Engineer: The target is a lipocalin-like domain-containing protein from Saezia sanguinis.
Target sequence: MEKSGRVCQVGCQVKKVWIWIALLMAAIPALAQDAGSRNTASLVEGHWAMAGELIGMPQGESYQLTDIAAMRFSGRMRGEFLYGNQVRFEPDLTFRSYYAAPCGNDCFPSTQGRYEMVDARHIRLHLLRMEQHGMCGNYSKTVDVALGTYRVEETGDGLRLLRVPE
Starting binder, a 69-residue minibinder: MTAEELFAAFRGSDELFEVYMEMSGGRIAEIERRYRESGDPDAMTEAEREAYEQYKRYKRYYDRRRRQQ

Predicted structure:
């Protein structure tokens, strides 16, 4: 009996670039963050574990996002490296959702696009690219798909994005 | 949930659905290849089995739509 998976360490090493940009101005966080009106540091900005499909994959009615801190004891973390489906919402209003694994003998899909805070509790998602690489072959396609507006709901360990009409 | 209902989740976008099917096809083919090479009757994880079954539902609907177009 032969194991189908390959063990690979080299392709999964990543230098830690999460060394914070320690802005001294962040030591004086904005003196007042207006609750409910703040759009400069959106609730979704950051790096999240995803429980289900990537953004733009077959079921986009809801996305469950889990804070990385809550993942430390889940078995999906090795050191600072998160495995599985995950998403980054960047300050420049782009997002990338992707799958990560401990070695390169796997298939690595990803999706990319833009987001917009409609208000403090609603974002609009727009998909611009879908890609994959690895054992499933290489694929990259530019698209232009409005995914809709999502209500951002806080949960105990993260967020839920739930699609709303219009 | 029917395949038609799942297609509606792509906002009625033929472009998005077609891209999803192409990407999923490559992923599923890799899963199948690994199981053929494994010889282990339990080689497919629960997550992989779920992905495979989901793909088959979409594939049936996708193929039907393409023949009608």
């Amino acid at each position: 009996m032969e194991k189908s998976g390959r063990v690979c360490q080299v392709g999964c090493q990543v230098k830690k670039v999460w060394i914070w940009i320690a802005l001294l101005m962040a030591a004086i966080p904005a003196l007042a963050q207006d609750a409910g009106s703040r759009n400069t540091a959106s609730l979704v900005e950051g790096h999240w574990a995803m429980a289900g499909e990537l953004i733009g994959m077959p079921q986009g009615e809801s996305y469950q996002l889990t804070d990385i801190a809550a993942m430390r004891f889940s078995g999906r973390m090795r050191g600072e490296f998160l495995y599985g489906n995950q998403v980054r919402f960047e300050p420049d209003l782009t997002f990338r959702s992707y799958y990560a694994a401990p070695c390169g003998n796997d298939c690595f899909p990803s999706t990319q696009g833009r987001y917009e805070m409609v208000d403090a509790r609603h974002i609009r998602l727009h998909l611009l690219r879908m890609e994959q690489h690895g054992m499933c072959g290489n694929y990259s396609k530019t698209v232009d798909v409005a995914l809709g507006t999502y209500r951002v709901e806080e949960t105990g360990d993260g967020l839920r994005l739930l699609r709303v009409p219009e | 949930m029917t395949a038609e209902e799942l297609f509606a989740a792509f906002r009625g976008s033929d472009e998005l659905f077609e891209v999803y099917m192409e990407m999923s096809g490559g992923r599923i083919a890799e899963i199948e290849r690994r199981y053929r090479e494994s010889g282990d009757p339990d080689a497919m994880t629960e997550a992989e089995r779920e992905a495979y079954e989901q793909y088959k539902r979409y594939k049936r609907y996708y193929d039907r739509r393409r023949r009608q177009q």
The structures and binding outcomes discussed here all come from computation; none has been measured in a laboratory. The first candidate carries one mutation, glycine 26 to arginine, in the binder's helix 2. What does it do?

Analyst: It is predicted to strengthen binding, so it becomes the incumbent. Glycine 26 has no side chain and only grazes the target's Gln132 and Cys136. Arginine 26 lies against the target's Tyr139 instead. The likely reason is size: a long side chain can cover an aromatic ring that glycine leaves exposed.

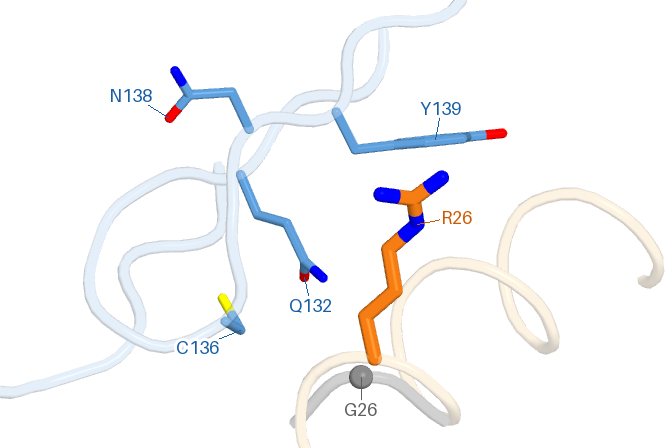
Close-up of glycine 26 to arginine, with the old side chain in gray, the new one in orange and the target's Gln132, Cys136, Asn138 and Tyr139 in blue. In every panel, a dashed line is a polar contact in that particular model; the text counts only contacts that most of the models share.

Engineer: With arginine 26 kept, the next candidate changes three helix 2 residues: glutamate 15 to aspartate, tyrosine 20 to phenylalanine and arginine 33 to glutamate. How does it fare?

Analyst: This one is predicted to weaken binding greatly, and the incumbent stays. In the incumbent, Glu15 touches the target's Val143, Tyr20 sits against its Met57, and Arg33 is only marginally near its Met135. The model finds no dependable placement for the variant, so there are no new contacts to compare. The three mutations shorten an acid, remove a hydroxyl and reverse a charge, and nothing here tells us which one matters.

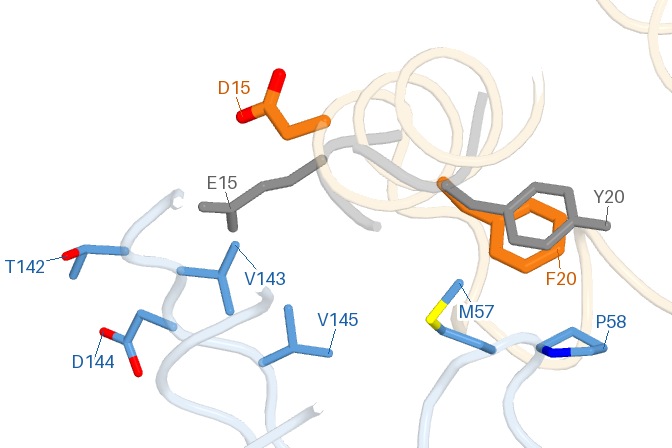
Close-up of glutamate 15 to aspartate and tyrosine 20 to phenylalanine, with the variant laid onto the earlier design's pose near the target's Met57, Pro58, Thr142, Val143, Asp144 and Val145.

Engineer: Now the loop after helix 1. What about arginine 11 to glutamate?

Analyst: Binding is predicted to stay about the same, so the mutation is not carried forward. Arg11 has mixed surroundings: it contacts the target's Gln59 and Arg163, hydrogen-bonds to the backbone of Gly60 and forms a salt bridge with Glu61, yet its charge matches that of nearby Arg163. Glutamate 11 keeps only a slight touch on Gln59. Perhaps the lost contacts are offset by relief from the like charge.

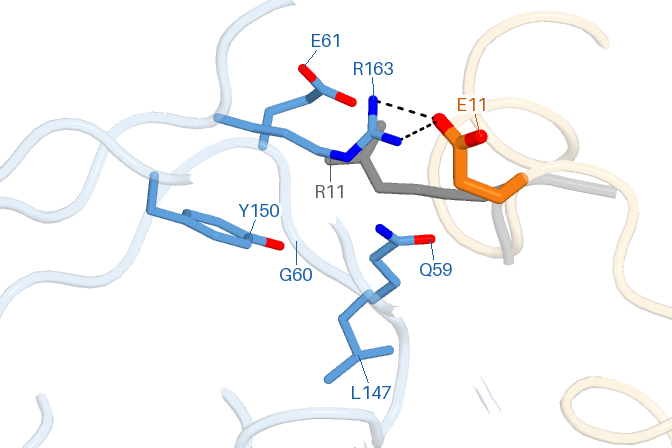
Close-up of arginine 11 to glutamate, with the target's Gln59, Gly60, Glu61, Leu147, Tyr150 and Arg163.

Engineer: And if the positive charge is kept, with arginine 11 to lysine?

Analyst: That mutation is predicted to weaken binding, and the incumbent remains. Lysine 11 holds no lasting contact with the target, so the hydrogen bond to Gly60, the salt bridge with Glu61 and the contacts with Gln59 and Arg163 all go. A plausible reading is that lysine keeps a positive charge in the neighborhood of Arg163 without arginine's compensating interactions.

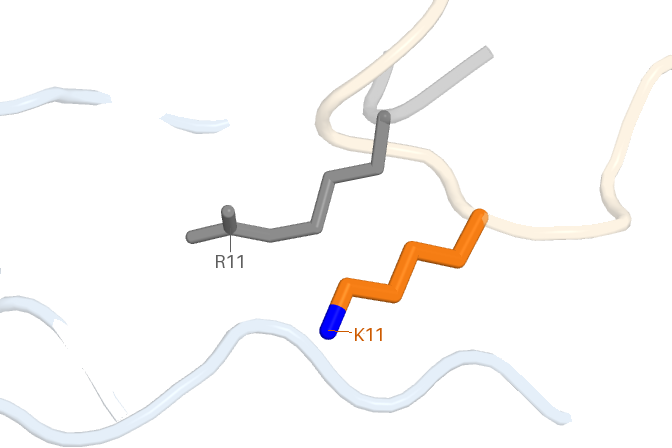
Close-up of arginine 11 to lysine, with the old binder laid onto the new pose and no target residue close enough to be drawn.

Engineer: Methionine 23 is in the middle of helix 2. What happens with methionine 23 to tryptophan?

Analyst: It is predicted to weaken binding greatly. Met23 touches the target's Met57, Met130, Gln132 and Tyr139, and its own backbone hydrogen-bonds to Gln132. With tryptophan there, the model no longer settles on a placement. Since this is the only mutation, the residue itself is implicated; the bulk of tryptophan may be too much for a spot this closely surrounded. Methionine 23 stays.

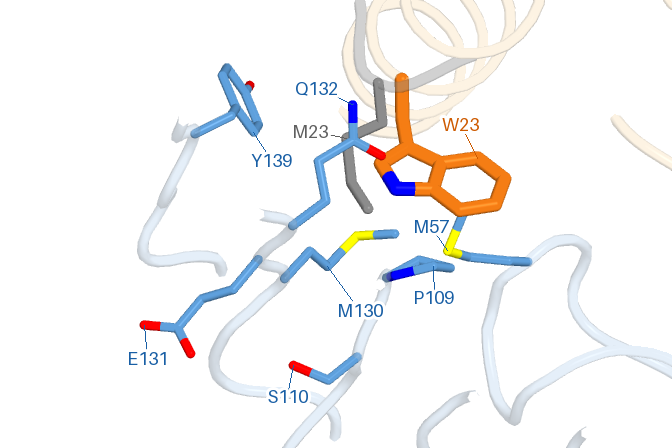
Close-up of methionine 23 to tryptophan, with the variant laid onto the earlier design's pose beside the target's Met57, Pro109, Ser110, Met130, Glu131, Gln132 and Tyr139.

Engineer: Position 26 faces a tyrosine. Would an aromatic side chain suit it, through arginine 26 to phenylalanine?

Analyst: The prediction is weaker binding, so arginine 26 is retained. Phenylalanine still rests on the target's Tyr139, which means the local contact doesn't explain the result. Elsewhere, Leu6 gains Pro58 and the backbone of Phe10 gains a hydrogen bond to Gln59. Leu16 trades Met130 for Gln59, and Arg27 loses Cys107. Those two losses along helix 2 may contribute, but the contacts leave the matter open.

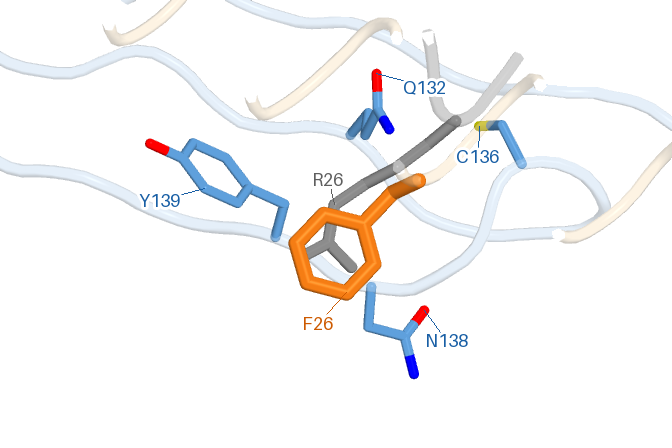
Close-up of arginine 26 to phenylalanine, with the target's Gln132, Cys136, Asn138 and Tyr139.

Engineer: The next candidate combines arginine 11 to lysine with glutamate 15 to alanine and leucine 16 to isoleucine. Does the company change anything?

Analyst: Binding is predicted to be about unchanged, and none of the three is carried forward. Lysine 11 again lacks a steady contact, and alanine 15 loses the target's Val143. Isoleucine 16 keeps Met130 and Val145 and adds Leu127. Farther along, Arg27 gains Cys136 and Arg34 gains Met135, while Glu30 loses Met135. Lysine 11 alone was predicted to be harmful, so the other two mutations may offset it, but they are not separated from each other.

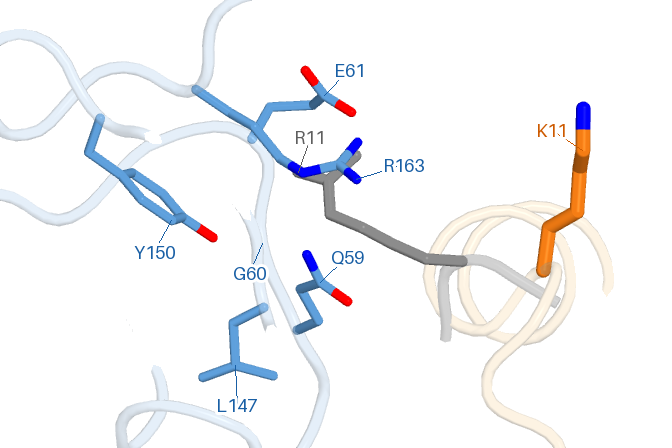
Close-up of arginine 11 to lysine in this candidate, with the target's Gln59, Gly60, Glu61, Leu147, Tyr150 and Arg163.

Engineer: Over to helix 3. What does glutamine 54 to lysine do?

Analyst: It is predicted to make little difference to binding, and the incumbent stands. Gln54 has only a faint contact with the target's Glu53 and Pro58, and lysine has none that lasts. Leu6 gains Pro58, Leu16 swaps Met130 for Val143, and Arg11 loses its salt bridge with Glu61. The simplest inference is that a side chain with so little contact has little to lose.

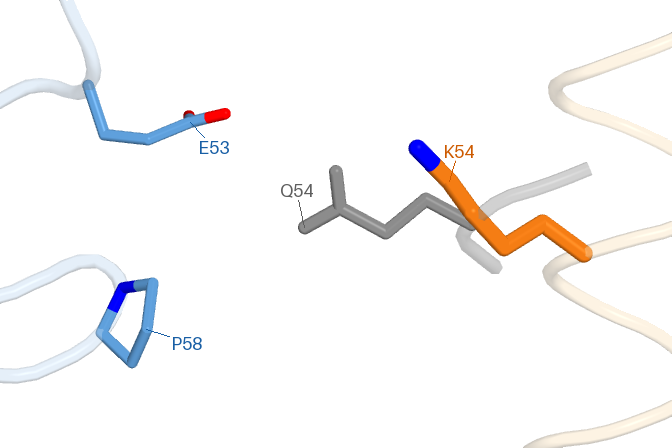
Close-up of glutamine 54 to lysine, with the target's Glu53 and Pro58.

Engineer: Here is another triple: alanine 9 to valine in helix 1, with methionine 23 to isoleucine and glutamate 30 to glutamine in helix 2. What is the outcome?

Analyst: This candidate is predicted to weaken binding and is set aside. Ala9 shares a backbone-to-backbone hydrogen bond with the target's Gln59; valine 9 loses it and touches Pro58 instead. Isoleucine 23 retains all of methionine's contacts, and glutamine 30 keeps Met135 and Cys136 while adding Cys107. Arg11 loses its contact with Arg163. The missing hydrogen bond at position 9 is one possible cause, but the mutations came together and can't be ranked.

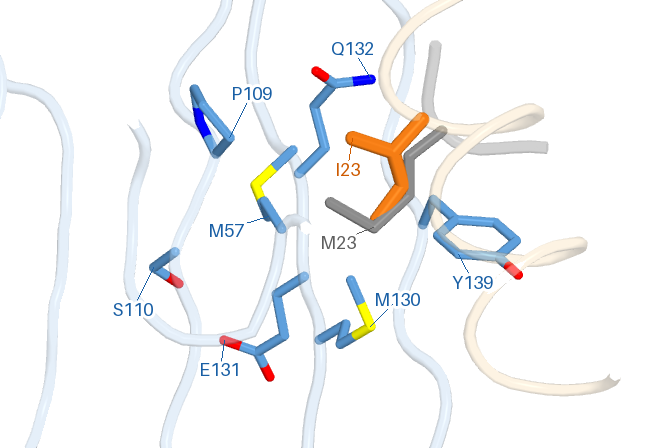
Close-up of methionine 23 to isoleucine, with the target's Met57, Pro109, Ser110, Met130, Glu131, Gln132 and Tyr139.

Engineer: What about position 9 by itself, with alanine 9 to proline?

Analyst: No real change in binding is predicted, so alanine 9 stays. Proline keeps the backbone hydrogen bond with the target's Gln59 and adds contact with Pro58. That extra nonpolar contact seems to be worth little on its own.

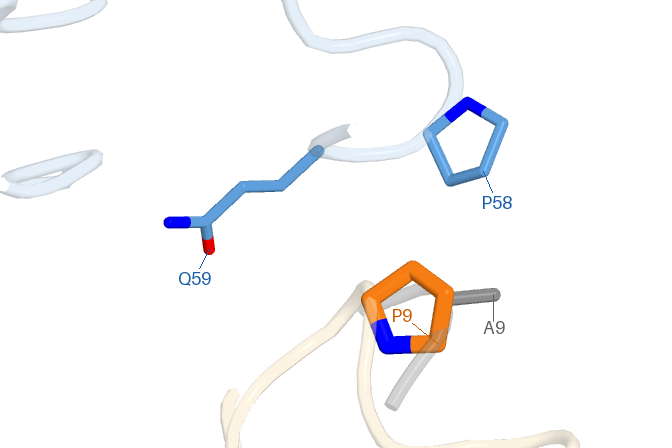
Close-up of alanine 9 to proline, with the target's Pro58 and Gln59.

Engineer: Next come three helix 2 mutations together: leucine 16 to glutamine, methionine 23 to phenylalanine and arginine 27 to methionine. What follows?

Analyst: A large loss of binding is predicted, and the incumbent holds. Before the change, Leu16 lies against the target's Met130 and Val145, Met23 occupies its usual cluster, and Arg27 touches Cys107. Afterward the model offers no reliable placement. Putting polar glutamine against nonpolar Met130 and Val145 looks unfavorable, but the damage can't be divided among the three.

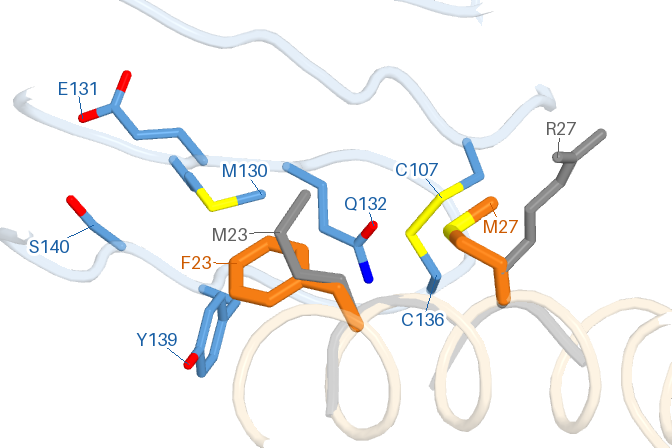
Close-up of methionine 23 to phenylalanine and arginine 27 to methionine, with the variant laid onto the earlier design's pose near the target's Cys107, Met130, Glu131, Gln132, Cys136, Tyr139 and Ser140.

Engineer: Does position 23 accept a charge, as in methionine 23 to arginine?

Analyst: It is predicted to weaken binding greatly, this time as a single mutation. Methionine's neighbors on the target include Met57, Met130 and Tyr139, and the variant again has no trustworthy pose. The probable problem is a charged side chain where a nonpolar one had been among largely nonpolar neighbors. Methionine 23 remains.

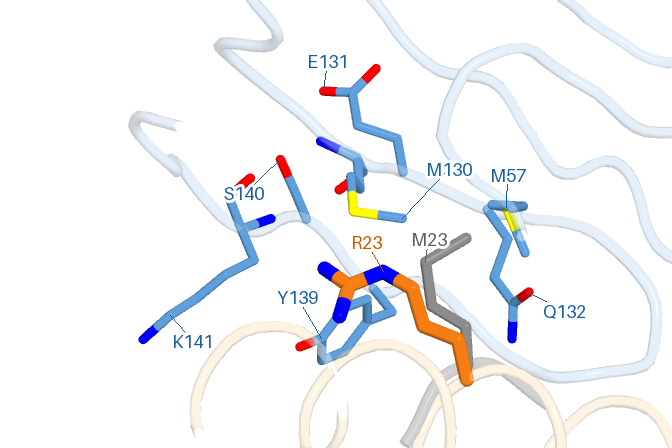
Close-up of methionine 23 to arginine, with the variant laid onto the earlier design's pose beside the target's Met57, Met130, Glu131, Gln132, Tyr139, Ser140 and Lys141.

Engineer: Back in helix 3, how does tyrosine 58 to tryptophan do?

Analyst: Binding is predicted to hold about level, and the mutation is not kept. Tyr58 makes a slight contact with the target's Pro58, whereas tryptophan makes none that persists. Leu16 gains Leu127 and Val143 but loses Met130. As at position 54, a weak contact at the start probably limits what the swap can cost.

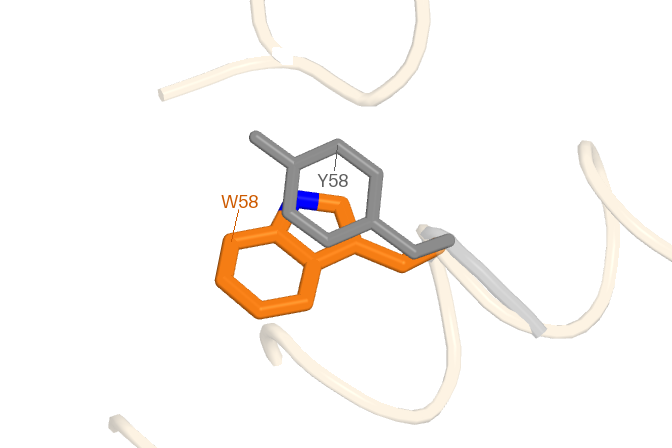
Close-up of tyrosine 58 to tryptophan, with the old binder laid onto the new pose and no target residue close enough to be drawn.

Engineer: Another combination: alanine 8 to lysine and alanine 9 to serine in helix 1, plus methionine 23 to valine in helix 2. Where does that land?

Analyst: It is predicted to weaken binding greatly, so the incumbent is untouched. Ala8 is only loosely near the target's Glu61, Ala9 has its backbone hydrogen bond with Gln59, and Met23 has its cluster around Met130 and Tyr139. No clear pose emerges for the variant. Valine is smaller than methionine and might fill that cluster less well, but the other two mutations could share the blame.

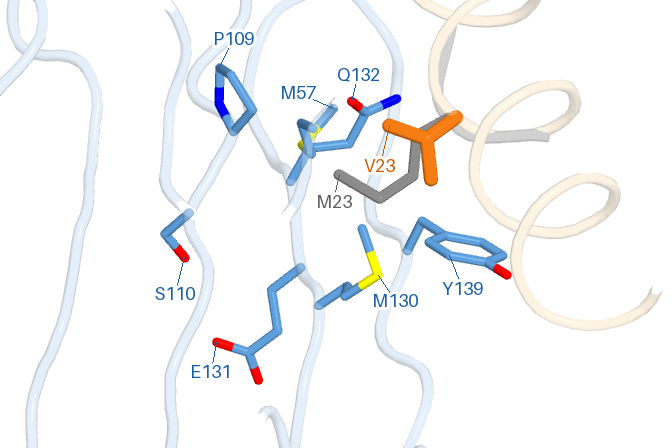
Close-up of methionine 23 to valine, with the variant laid onto the earlier design's pose beside the target's Met57, Pro109, Ser110, Met130, Glu131, Gln132 and Tyr139.

Engineer: Toward the far end of helix 2, what does glutamate 30 to alanine bring?

Analyst: It is predicted to strengthen binding and becomes the new incumbent, alongside arginine 26. Alanine touches the same target residues as glutamate did, Met135 and Cys136. Removing a charge beside that mostly nonpolar patch is a reasonable explanation. Elsewhere, Leu6 gains Pro58, the backbone of Phe10 gains a hydrogen bond to Gln59, and Leu16 exchanges Met130 for Val143.

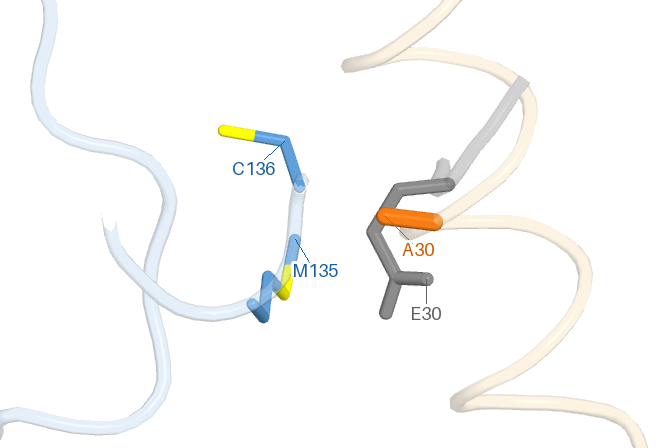
Close-up of glutamate 30 to alanine, with the target's Met135 and Cys136.

Engineer: With alanine 30 in place, what about phenylalanine 10 to serine in helix 1?

Analyst: A large weakening of binding is predicted. Phe10 covers the target's Pro58, and its backbone hydrogen-bonds to Gln59; serine 10 has no steady contact, and the whole pose shifts. Ala9 loses Pro58, Arg11 loses a hydrogen bond to Gln59, and Leu16 loses Val143. Leu16 regaining Met130 and Tyr20 regaining Pro58 don't make up for this. Small, polar serine probably can't replace a broad aromatic ring on proline, so phenylalanine 10 stays.

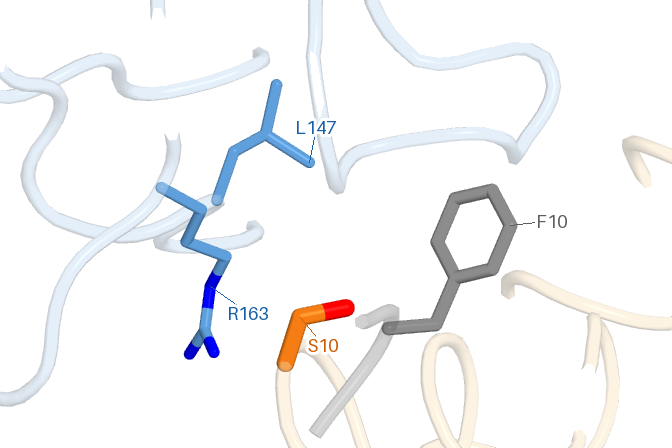
Close-up of phenylalanine 10 to serine, with the old binder laid onto the new pose near the target's Leu147 and Arg163.

Engineer: And arginine 33 to tryptophan, in helix 2?

Analyst: It is predicted to weaken binding, and the incumbent is kept. In this incumbent, Arg33 hydrogen-bonds to the backbone of the target's Met135; tryptophan finds no steady partner. Hydrogen bonds also vanish from the backbone of Phe10 to Gln59, and from Arg11 to Gln59 and to the backbone of Leu147. Losing arginine's polar interaction is the likely local cost.

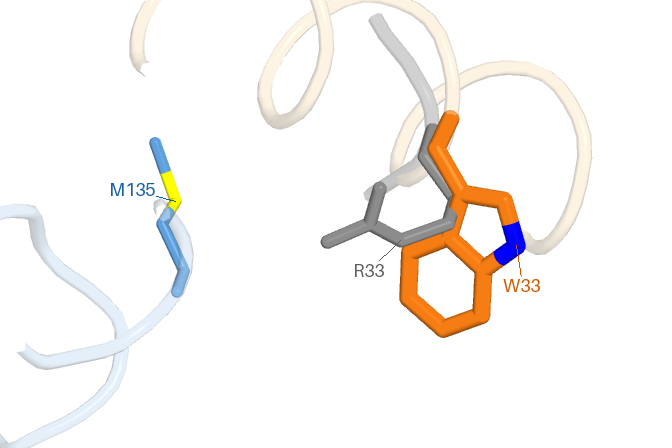
Close-up of arginine 33 to tryptophan, with the target's Met135.

Engineer: The next candidate joins leucine 6 to isoleucine, phenylalanine 10 to asparagine and arginine 26 to tyrosine. How does it compare?

Analyst: It is predicted to weaken binding greatly, so nothing is carried forward. Isoleucine 6 still meets the target's Pro58, and tyrosine 26 still meets Tyr139. Asparagine 10 gives up Pro58; its side chain hydrogen-bonds to the backbone of Gln59. The pose moves, with Tyr20 gaining Pro58 and Glu22 a hydrogen bond to Tyr139, while Ala9 loses Pro58 and Arg11 its hydrogen bonds to Gln59 and Leu147. The loss of the aromatic ring at position 10 fits the serine result, though this candidate doesn't isolate it.

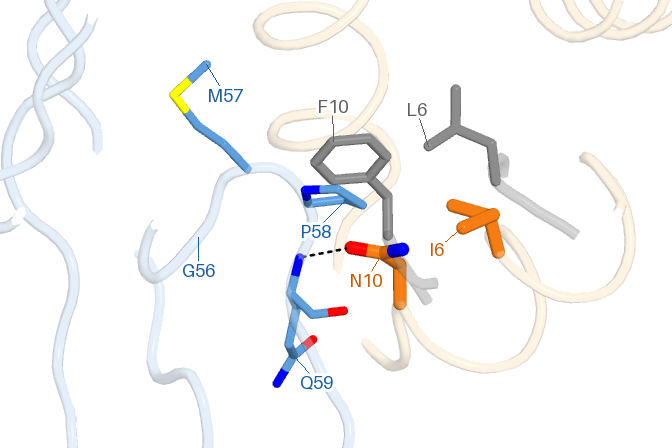
Close-up of phenylalanine 10 to asparagine and leucine 6 to isoleucine, with the target's Gly56, Met57, Pro58 and Gln59.

Engineer: Now arginine 11 to phenylalanine in the loop, with isoleucine 28 to phenylalanine in helix 2 and threonine 45 to serine in a loop away from the interface. What is predicted?

Analyst: Together they are predicted to strengthen binding, and all three enter the incumbent. Arg11 gives up hydrogen bonds to the target's Gln59 and the backbone of Leu147, along with its like charge near Arg163. Phenylalanine 11 instead covers Gly56, Gly60, Leu147 and Arg163. Positions 28 and 45 have no steady target contact before or after. An uncharged aromatic side chain may suit this site better, but the gain belongs to the set. Ser13 gains Val145, Leu16 Met130 and Tyr20 Pro58, while Leu6 and Ala9 lose Pro58 and the backbone of Phe10 loses Gln59.

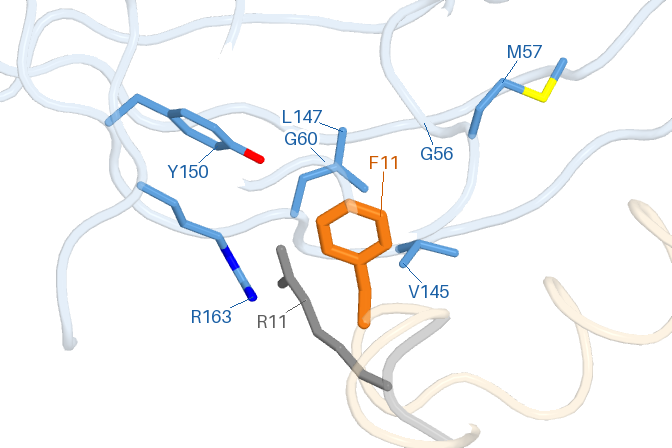
Close-up of arginine 11 to phenylalanine, with the target's Gly56, Met57, Gly60, Val145, Leu147, Tyr150 and Arg163.

Engineer: Which design comes out best overall, and what does it carry?

Analyst: That last candidate does. It combines arginine 26, alanine 30, phenylalanine 11, phenylalanine 28 and serine 45, and its predicted binding is far stronger than the starting design's.
Final binder sequence: MTAEELFAAFFGSDELFEVYMEMSGRRFAAIERRYRESGDPDAMSEAEREAYEQYKRYKRYYDRRRRQQ

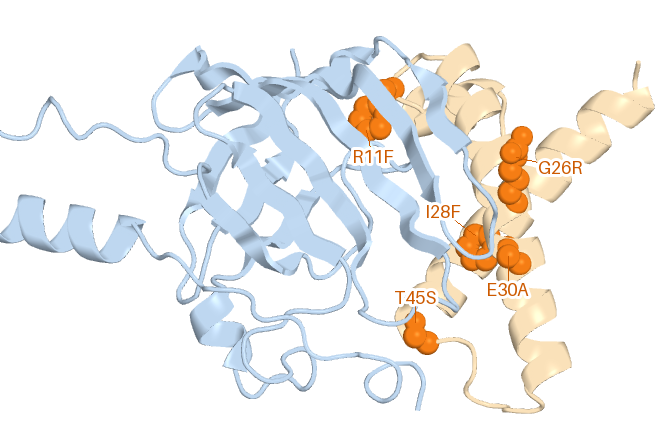
The whole final complex, with the target in pale blue, the binder in pale orange and the side chains that differ from the start as orange spheres.

Engineer: What, then, does this target want from a binder?

Analyst: The predictions favor a mostly nonpolar face on helix 2, supported by aromatic residues around the first loop. Position 23 is the most demanding: methionine is favored among the target's Met130, Gln132 and Tyr139, and tryptophan or arginine alone is predicted to be very costly. Isoleucine, phenylalanine and valine appear only in weaker combinations, so their own effects are unknown. Position 10 wants phenylalanine over Pro58, not small, polar serine.

At position 16, a nonpolar side chain fits the surroundings of Leu127, Met130 and Val145; glutamine appears only in a failed combination. Position 26 favors arginine against Tyr139, with phenylalanine predicted to be weaker despite touching the same residue. Position 30 favors small, uncharged alanine beside Met135 and Cys136, and position 33 favors arginine over tryptophan.

At position 11, lysine near Arg163 is best avoided, glutamate is roughly neutral, and phenylalanine looks promising but is untested without its two companions. Positions 54 and 58 in helix 3 tolerate the single swaps tried, as does position 9 with proline, so they offer less leverage.